User: The target is a bacterial DNA polymerase beta domain protein region.

Target sequence: MTPLLKEARSRLEETLLAAFPDLQGVYLFGSAASGAPREDSDVDLGLLLPPGGLPPDPWKLGETGARLEGILGRPVDLVDLRRADTVFRHQVVSTGRLLLVRDPRAAAEFEMLTLSFYQKLNEERREILEEIRRTGRVLHP

Starting minibinder sequence: MKKEKKAKKYYEKLMELLDEYLGKKDKDKAEEMFDEVLESKSWESLIEMFSVLKKLFKDIDPKIVIKLFRLFRRVFFIVLQ

Predicted complex (target, then binder):
């Protein structure tokens, strides 16, 4: 999987930037980023787009995905990382790989915020689980 | 053989989804276009078809658009092999 992505890197970047000129970075995640990807594994790409903007047009995401599939010969899924939930973002940051970097400061900030939000979520869950263990009931705040 | 059955299953699911969101005339047009894409085995034709399909849909749920793209591409990938 990695040799294929390395060979196609400039075409992937060109295609993604044509669709998303303000793209800040691209993460590879899922089975293709794992230690033992299958030959027919999907290529899961997380797009880091500027914060505060409108969600990307799903037709544009689909069309761009199809163009990347033509380049790679593999199914491709594109995900808007900033609109993903905290657990998903943490999984991408912690187990995925950053394939393309257009804005290194934005990527570093995104990763730091993702880790911070994930830590806060775990603290909240720990408190709830400890209360459940103590009382035997799910609390309603 | 397994690939052929899987492709038929995805194709039928795709046609059901198109029928849910398009009138008969537009669904028949979409089916004809996709059959031509499958025959040509051309990525450019697939992408061009998506451009036309966008014009046939109005105010469609983004989740349905994603499902449509996934189904179209899965059938197309199987036919390419």
């Amino acid at each position: 999987m990695t040799p294929l992505l390395k060979e196609a890197r400039s075409r992937l970047e060109e295609t993604l930037l044509a669709a998303f000129p303000d793209l800040q970075g691209v993460y590879l995640f899922g089975s293709a980023a794992s230690g033992a990807p299958r030959e027919d594994s999907d290529v899961d790409l997380g797009l880091l787009l500027p914060p505060g903007g409108l969600p990307p047009d799903p037709w544009k995401l689909g069309e761009t995905g199809a163009r990347l599939e033509g380049i790679l010969g593999r199914p491709v899924d594109l995900v808007d990382l900033r609109r993903a939930d905290t657990v998903f973002r943490h999984q991408v940051v912690s187990t995925g790989r950053l394939l393309l970097v257009r804005d290194p400061r934005a990527a570093a900030e995104f990763e730091m915020l993702t880790l911070s939000f994930y830590q806060k979520l775990n603290e909240e869950r720990r408190e709830i689980l400890e209360e459940i263990r103590r009382t035997g009931r799910v609390l309603h705040p | 053989m397994k690939k052929e059955k899987k492709a038929k299953k995805y194709y039928e699911k795709l046609m059901e989804l198109l029928d849910e969101y398009l009138g008969k005339k537009d669904k028949d047009k979409a089916e004809e276009m996709f059959d031509e894409v499958l025959e040509s085995k051309s990525w450019e034709s697939l992408i061009e078809m998506f451009s036309v399909l966008k014009k046939l849909f109005k105010d469609i749920d983004p989740k349905i658009v994603i499902k449509l793209f996934r189904l179209f591409r899965r059938v197309f990938f199987i036919v390419l092999q």

Advisor: All structures and outcomes discussed here come from a structural model, so they are plausible predictions that have not been tested.

User: The first round mutates the binder with Trp43Arg. What happens?

Advisor: Trp43Arg is predicted to boost binding greatly. The starting design has no reliable placement on the target, whereas this one docks. From the binder's third helix, Arg43 forms a salt bridge with target Glu69, hydrogen bonds to the backbone of Ala66 and lies against Gly70. A long, positive side chain probably suits this acidic spot better than a bulky ring. This design becomes the current lead.

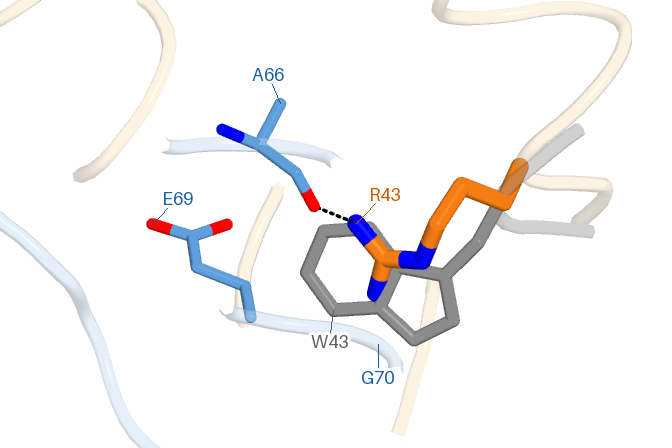
Trp43Arg beside target Ala66, Glu69 and Gly70, with the old side chain in gray, the new one in orange and target residues in blue. Only one of the repeated predictions is pictured each time, with dashes for its possible hydrogen bonds; the text goes by what most predictions agree on, which may be fewer bonds.

User: What does Lys58Glu do to the current lead?

Advisor: Predicted binding is sharply reduced, and the docking becomes uncertain. Binder Lys58 sits in a loop with no consistent target contact, so the contacts don't explain this. Extra negative charge may be unwelcome near an acidic surface. Lys58 stays.

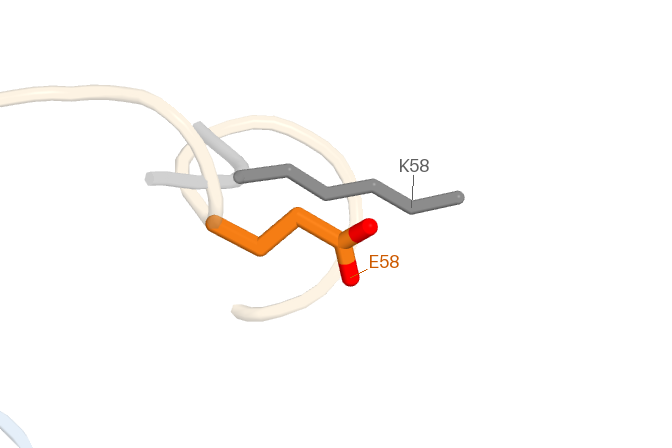
Lys58Glu overlaid on the earlier pose, with no target residue near enough to draw.

User: And Phe50Tyr?

Advisor: It is predicted to diminish binding severely. Phe50, on the binder's third helix, rests against target Glu63 and Ala66, while the tyrosine variant finds no dependable position. The only addition is a hydroxyl, which may lack room or a hydrogen-bond partner. The mutation is dropped.

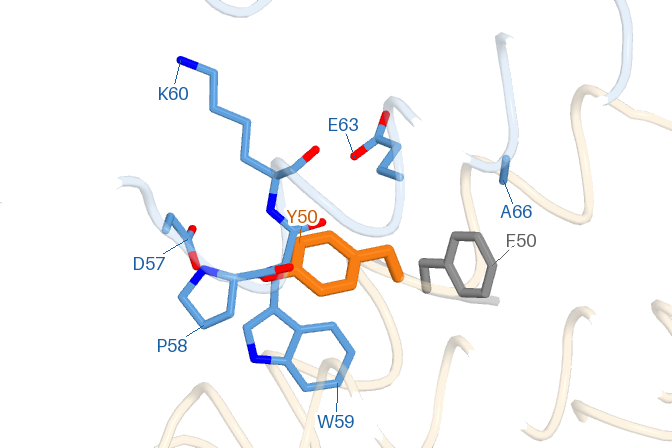
Phe50Tyr overlaid on the earlier pose, near target Pro58, Trp59, Glu63 and Ala66.

User: How does Val65Tyr fare?

Advisor: Predicted binding is much reduced. Val65, on the binder's fourth helix, nestles against target Pro58 and Trp59, and with tyrosine the model cannot settle on a complex. The large ring probably crowds a space suited to a small hydrophobic group, so valine is kept.

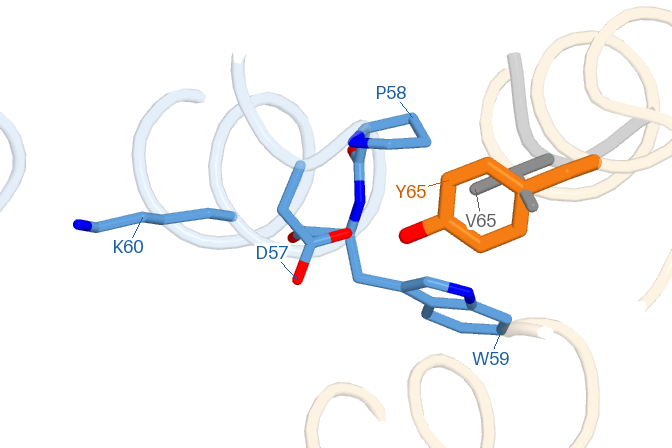
Val65Tyr overlaid on the earlier pose, near target Asp57, Pro58, Trp59 and Lys60.

User: What about Pro62Met?

Advisor: This is predicted to diminish binding heavily, leaving no clear docking. Binder Pro62 only grazes target Pro58, so lost contact seems too small a cause. Proline's rigid backbone may instead help shape the start of the fourth helix. It stays.

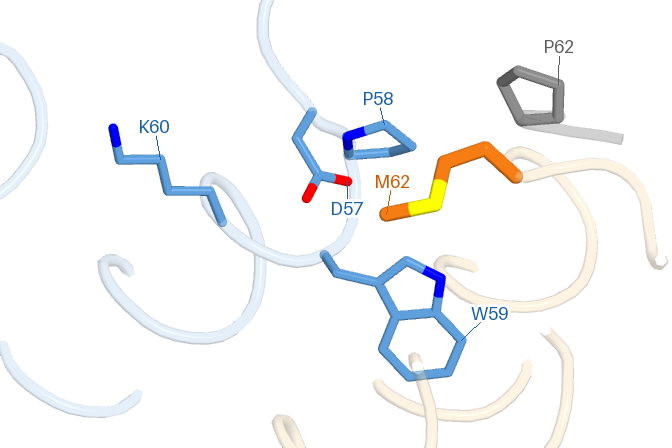
Pro62Met overlaid on the earlier pose, near target Asp57, Pro58, Trp59 and Lys60.

User: The next round is Ala30Thr + Leu53Asn + Lys54Arg + Val65Lys. What is the result?

Advisor: Predicted binding is greatly reduced, and the variant has no trustworthy placement. In the current lead, Ala30 on the second helix makes no lasting target contact. Leu53, Lys54 and Val65 all lean on target Trp59, with Lys54 also pairing with Asp57 and Val65 touching Pro58. A charge at the hydrophobic position 65 could be costly, but this round cannot separate the mutations. The set is discarded.

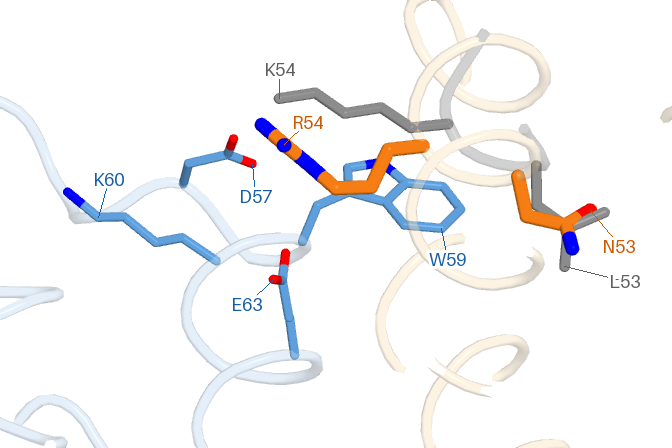
Lys54Arg and Leu53Asn overlaid on the earlier pose, near target Asp57, Trp59, Lys60 and Glu63.

User: What does Leu53Gln give?

Advisor: A large predicted reduction in binding. Leu53 on the binder's third helix lies against target Trp59, and with glutamine the docking is unresolved. Glutamine reaches farther than leucine and may fit poorly beside that ring. The current lead is unchanged.

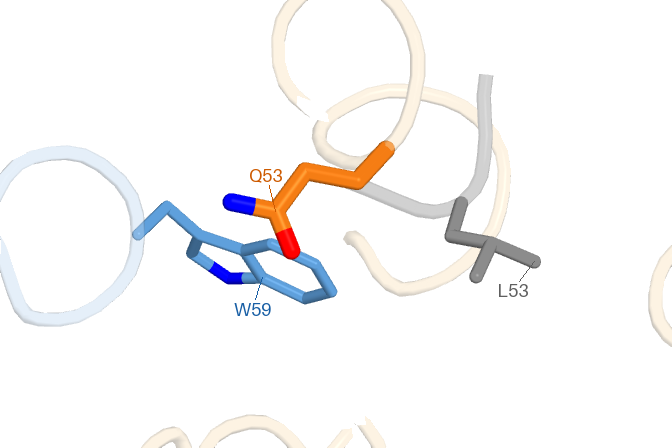
Leu53Gln overlaid on the earlier pose, beside target Trp59.

User: And Gln81Leu?

Advisor: Gln81Leu is predicted to diminish binding markedly, with no convincing complex. The binder's last residue only brushes target Gly73, so its contacts offer little explanation. Glutamine is retained.

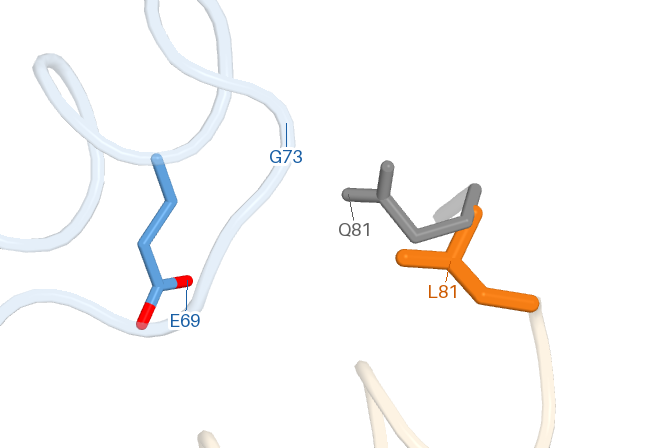
Gln81Leu overlaid on the earlier pose, near target Glu69 and Gly73.

User: What happens with Phe69His?

Advisor: Predicted binding is strongly reduced, although the binder still docks. Phe69 on its fourth helix contacts target Trp59 and Gly62, whereas histidine keeps only Gly62. Binder Phe50 shifts from Glu63 and Ala66 to Trp59. Binder Arg73 trades Pro75 for Gly65, and Arg70 gains a salt bridge with target Asp77. The smaller, more polar ring probably covers the hydrophobic patch less well, so Phe69 remains.

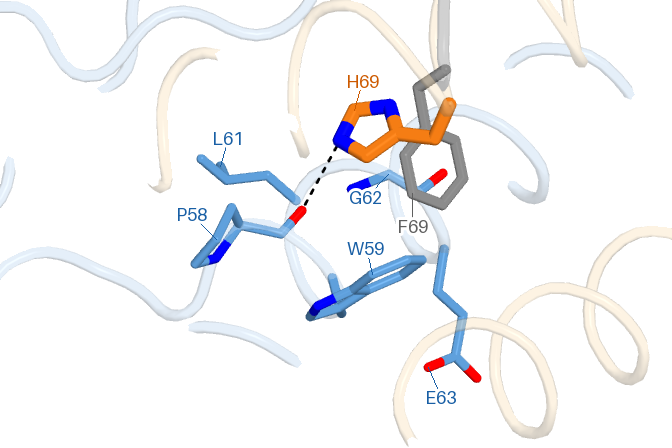
Phe69His among target Pro58, Trp59, Leu61, Gly62 and Glu63.

User: How about Leu53Lys?

Advisor: It is predicted to diminish binding substantially. Leucine's contact with target Trp59 gives way to an uncertain placement of the whole binder. Lysine, like glutamine, may be too long and flexible for this spot. It is not kept.

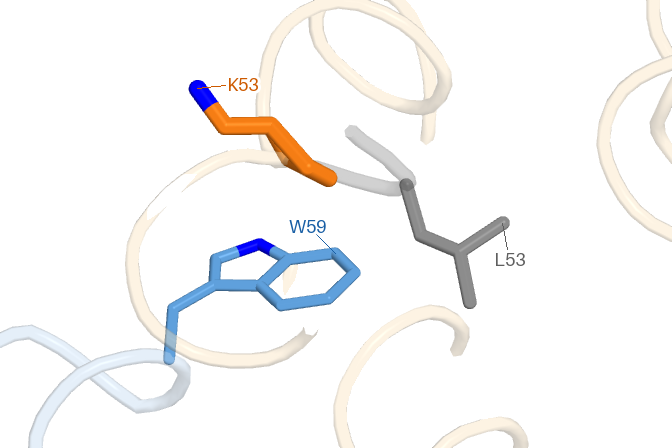
Leu53Lys overlaid on the earlier pose, beside target Trp59.

User: What is the effect of Phe77Tyr?

Advisor: Predicted binding is reduced by a wide margin. Phe77, on the binder's fourth helix, lies across the target loop of Gly73, Arg74 and Pro75, and the tyrosine variant has no reliable docking. As at position 50, the site seems to have little tolerance for an added hydroxyl. Phenylalanine stays.

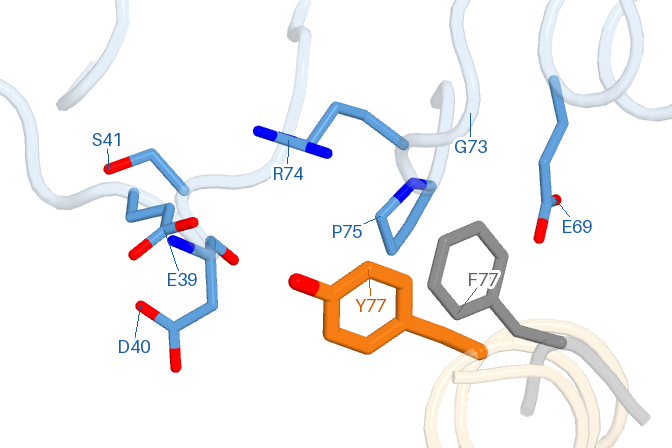
Phe77Tyr near target Glu39, Asp40, Ser41, Gly73, Arg74 and Pro75.

User: What does Leu53Asn do by itself?

Advisor: Predicted binding is improved. Asparagine touches target Trp59 more lightly than leucine does, and contacts shift around it. Binder Leu46, Phe50 and Ile66 gain contact with target Ala66, Gly62 and Pro58, respectively. Binder Leu68 leaves Trp59, Phe69 leaves Gly62 and Arg73 leaves Pro75.

Since glutamine and lysine both fare poorly, polarity alone cannot explain the gain. The shorter side chain may let the helices settle better. This design becomes the current lead, and it suggests that the earlier combination suffers from its other mutations.

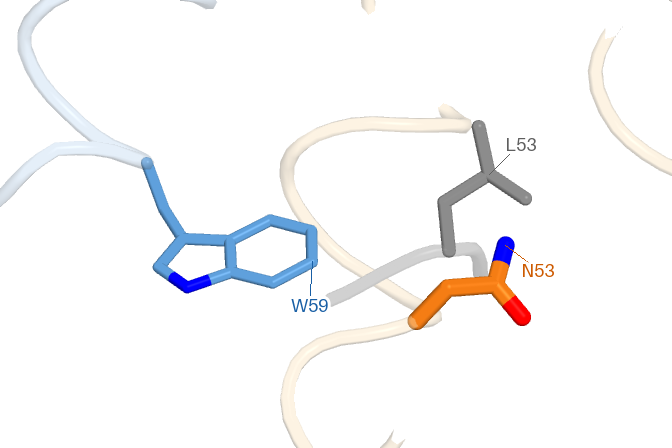
Leu53Asn beside target Trp59.

User: And Lys54Arg on that background?

Advisor: Predicted binding is essentially unchanged. At this position on the binder's third helix, both residues form a salt bridge with target Asp57 and lie along Trp59. Either long, positive side chain appears to serve. The current lead keeps Lys54.

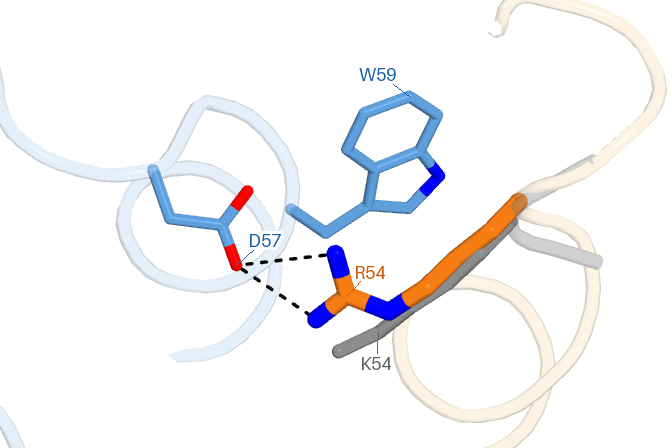
Lys54Arg beside target Asp57 and Trp59.

User: What comes of Met1Ser + Lys54Arg + Lys55Glu + Ile66Asn?

Advisor: Together they are predicted to boost binding. Binder positions 1 and 55 have no consistent target contact before or after, and Arg54 preserves the contacts with Asp57 and Trp59. On the fourth helix, Asn66 only skims target Pro58 and Leu61, which Ile66 touches more fully. Binder Asn53 gains a hydrogen bond to Trp59, while Phe50 loses contact with Ala66 and Arg70 lies less closely against Asp77.

The new hydrogen bond may help, but no single mutation can take the credit, and Lys54Arg alone makes little difference. All are carried into the current lead.

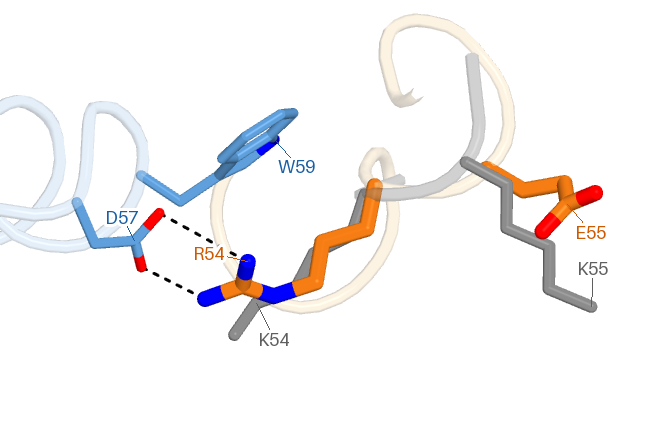
Lys54Arg and Lys55Glu, with target Asp57 and Trp59.

User: How does Phe69Val turn out?

Advisor: Predicted binding is severely reduced. Binder Phe69 now contacts target Pro58 and Trp59, whereas valine touches Trp59 and Gly62. Binder Phe50 picks up Trp59 and Ser51 hydrogen bonds to Glu63, but the hydrogen bond from Asn53 to Trp59 disappears. Taken with histidine, this suggests the site needs both bulk and a nonpolar surface. Phe69 is kept.

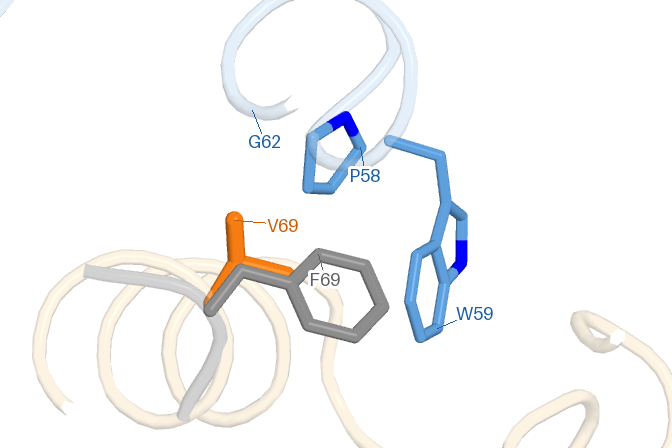
Phe69Val beside target Pro58, Trp59 and Gly62.

User: What about Phe50Arg + Phe57Met + Arg73Phe + Arg74Gln?

Advisor: The combination is predicted to diminish binding drastically, with no settled complex. In the current lead, Phe50 contacts target Gly62 and Glu63, and Phe57 contacts Trp59. Binder Arg73 runs along Gly62, Gly65 and Ala66, forms a salt bridge with Glu69 and hydrogen bonds to the backbone of Val76. Binder Arg74 pairs with Asp42 and touches Pro75. Removing those salt bridges and aromatic contacts is a plausible cause, though the share of each is unknown. None of the mutations is kept.

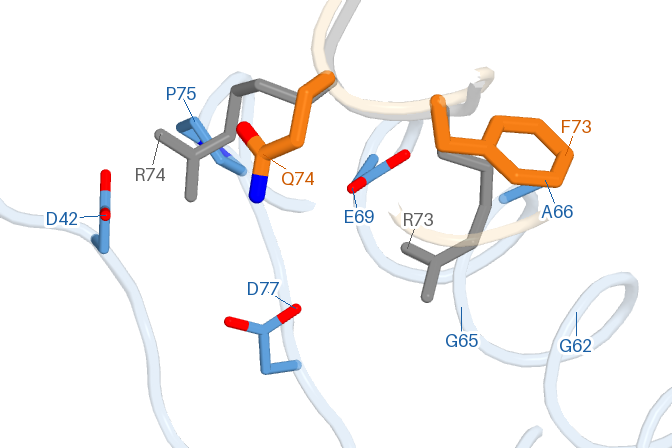
Arg73Phe and Arg74Gln overlaid on the earlier pose, near target Asp42, Gly62, Gly65, Ala66, Glu69 and Pro75.

User: And Arg54Val + Phe57Trp + Arg70Met + Phe77Leu?

Advisor: Predicted binding is far reduced, and the placement becomes unreliable. The mutations remove the charges that pair binder Arg54 with target Asp57 and binder Arg70 with Asp77. They also enlarge the ring at position 57, against Trp59, and remove the ring at position 77, against the Gly73 to Pro75 loop. Any of these could contribute. The current lead stands.

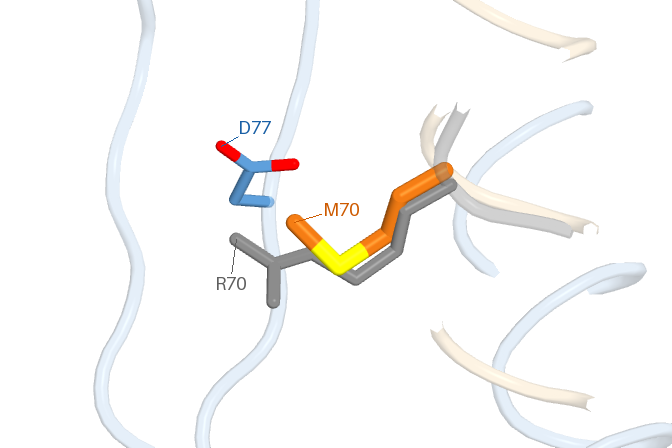
Arg70Met overlaid on the earlier pose, beside target Asp77.

User: Which design is best overall, and what does this target want from a binder?

Advisor: The best carries Met1Ser + Trp43Arg + Leu53Asn + Lys54Arg + Lys55Glu + Ile66Asn. Its predicted binding is greatly improved over the start, and its interface is modelled with confidence.

Final sequence: SKKEKKAKKYYEKLMELLDEYLGKKDKDKAEEMFDEVLESKSRESLIEMFSVNRELFKDIDPKIVNKLFRLFRRVFFIVLQ

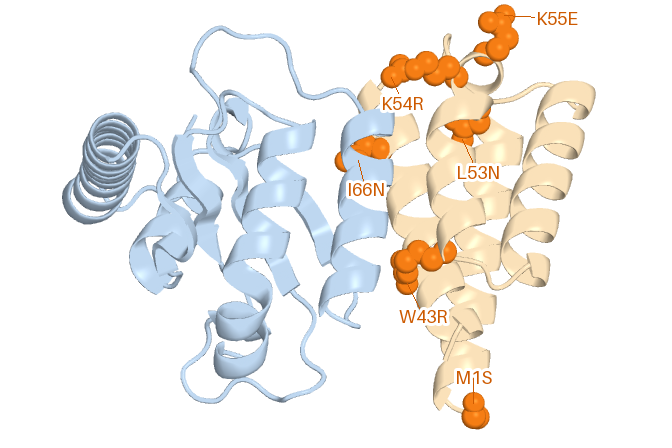
The final complex, with the target in pale blue, the binder in pale orange and side chains that differ from the start as orange spheres.

The predictions favor a binder whose third and fourth helices combine positive charges with closely fitted nonpolar groups. Arginine at 43 has the clearest support, and in the final design it hydrogen bonds to the backbone of target Ala66 and lies against Glu69 and Gly70. Position 54 takes lysine or arginine to meet Asp57. Binder Arg70, Arg73 and Arg74 pair with target Asp77, Glu69 and Asp42, respectively, though they are only ever mutated in combinations.

Around target Pro58 and Trp59, the favored binder residues are Phe69, a small hydrophobic Val65, Pro62 and a short Asn53 that can hydrogen bond to Trp59, with Phe57 also contacting that ring. Binder Leu46, Ile47 and Phe50 cover the target helix from Gly62 to Arg67, and Phe77 covers the loop from Gly73 to Pro75.

The predictions disfavor tyrosine at binder positions 50, 65 and 77, histidine or valine at 69, glutamine or lysine at 53, and combinations that strip away the interface arginines. They also favor keeping Pro62, Lys58 and Gln81, even though these make little or no contact with the target.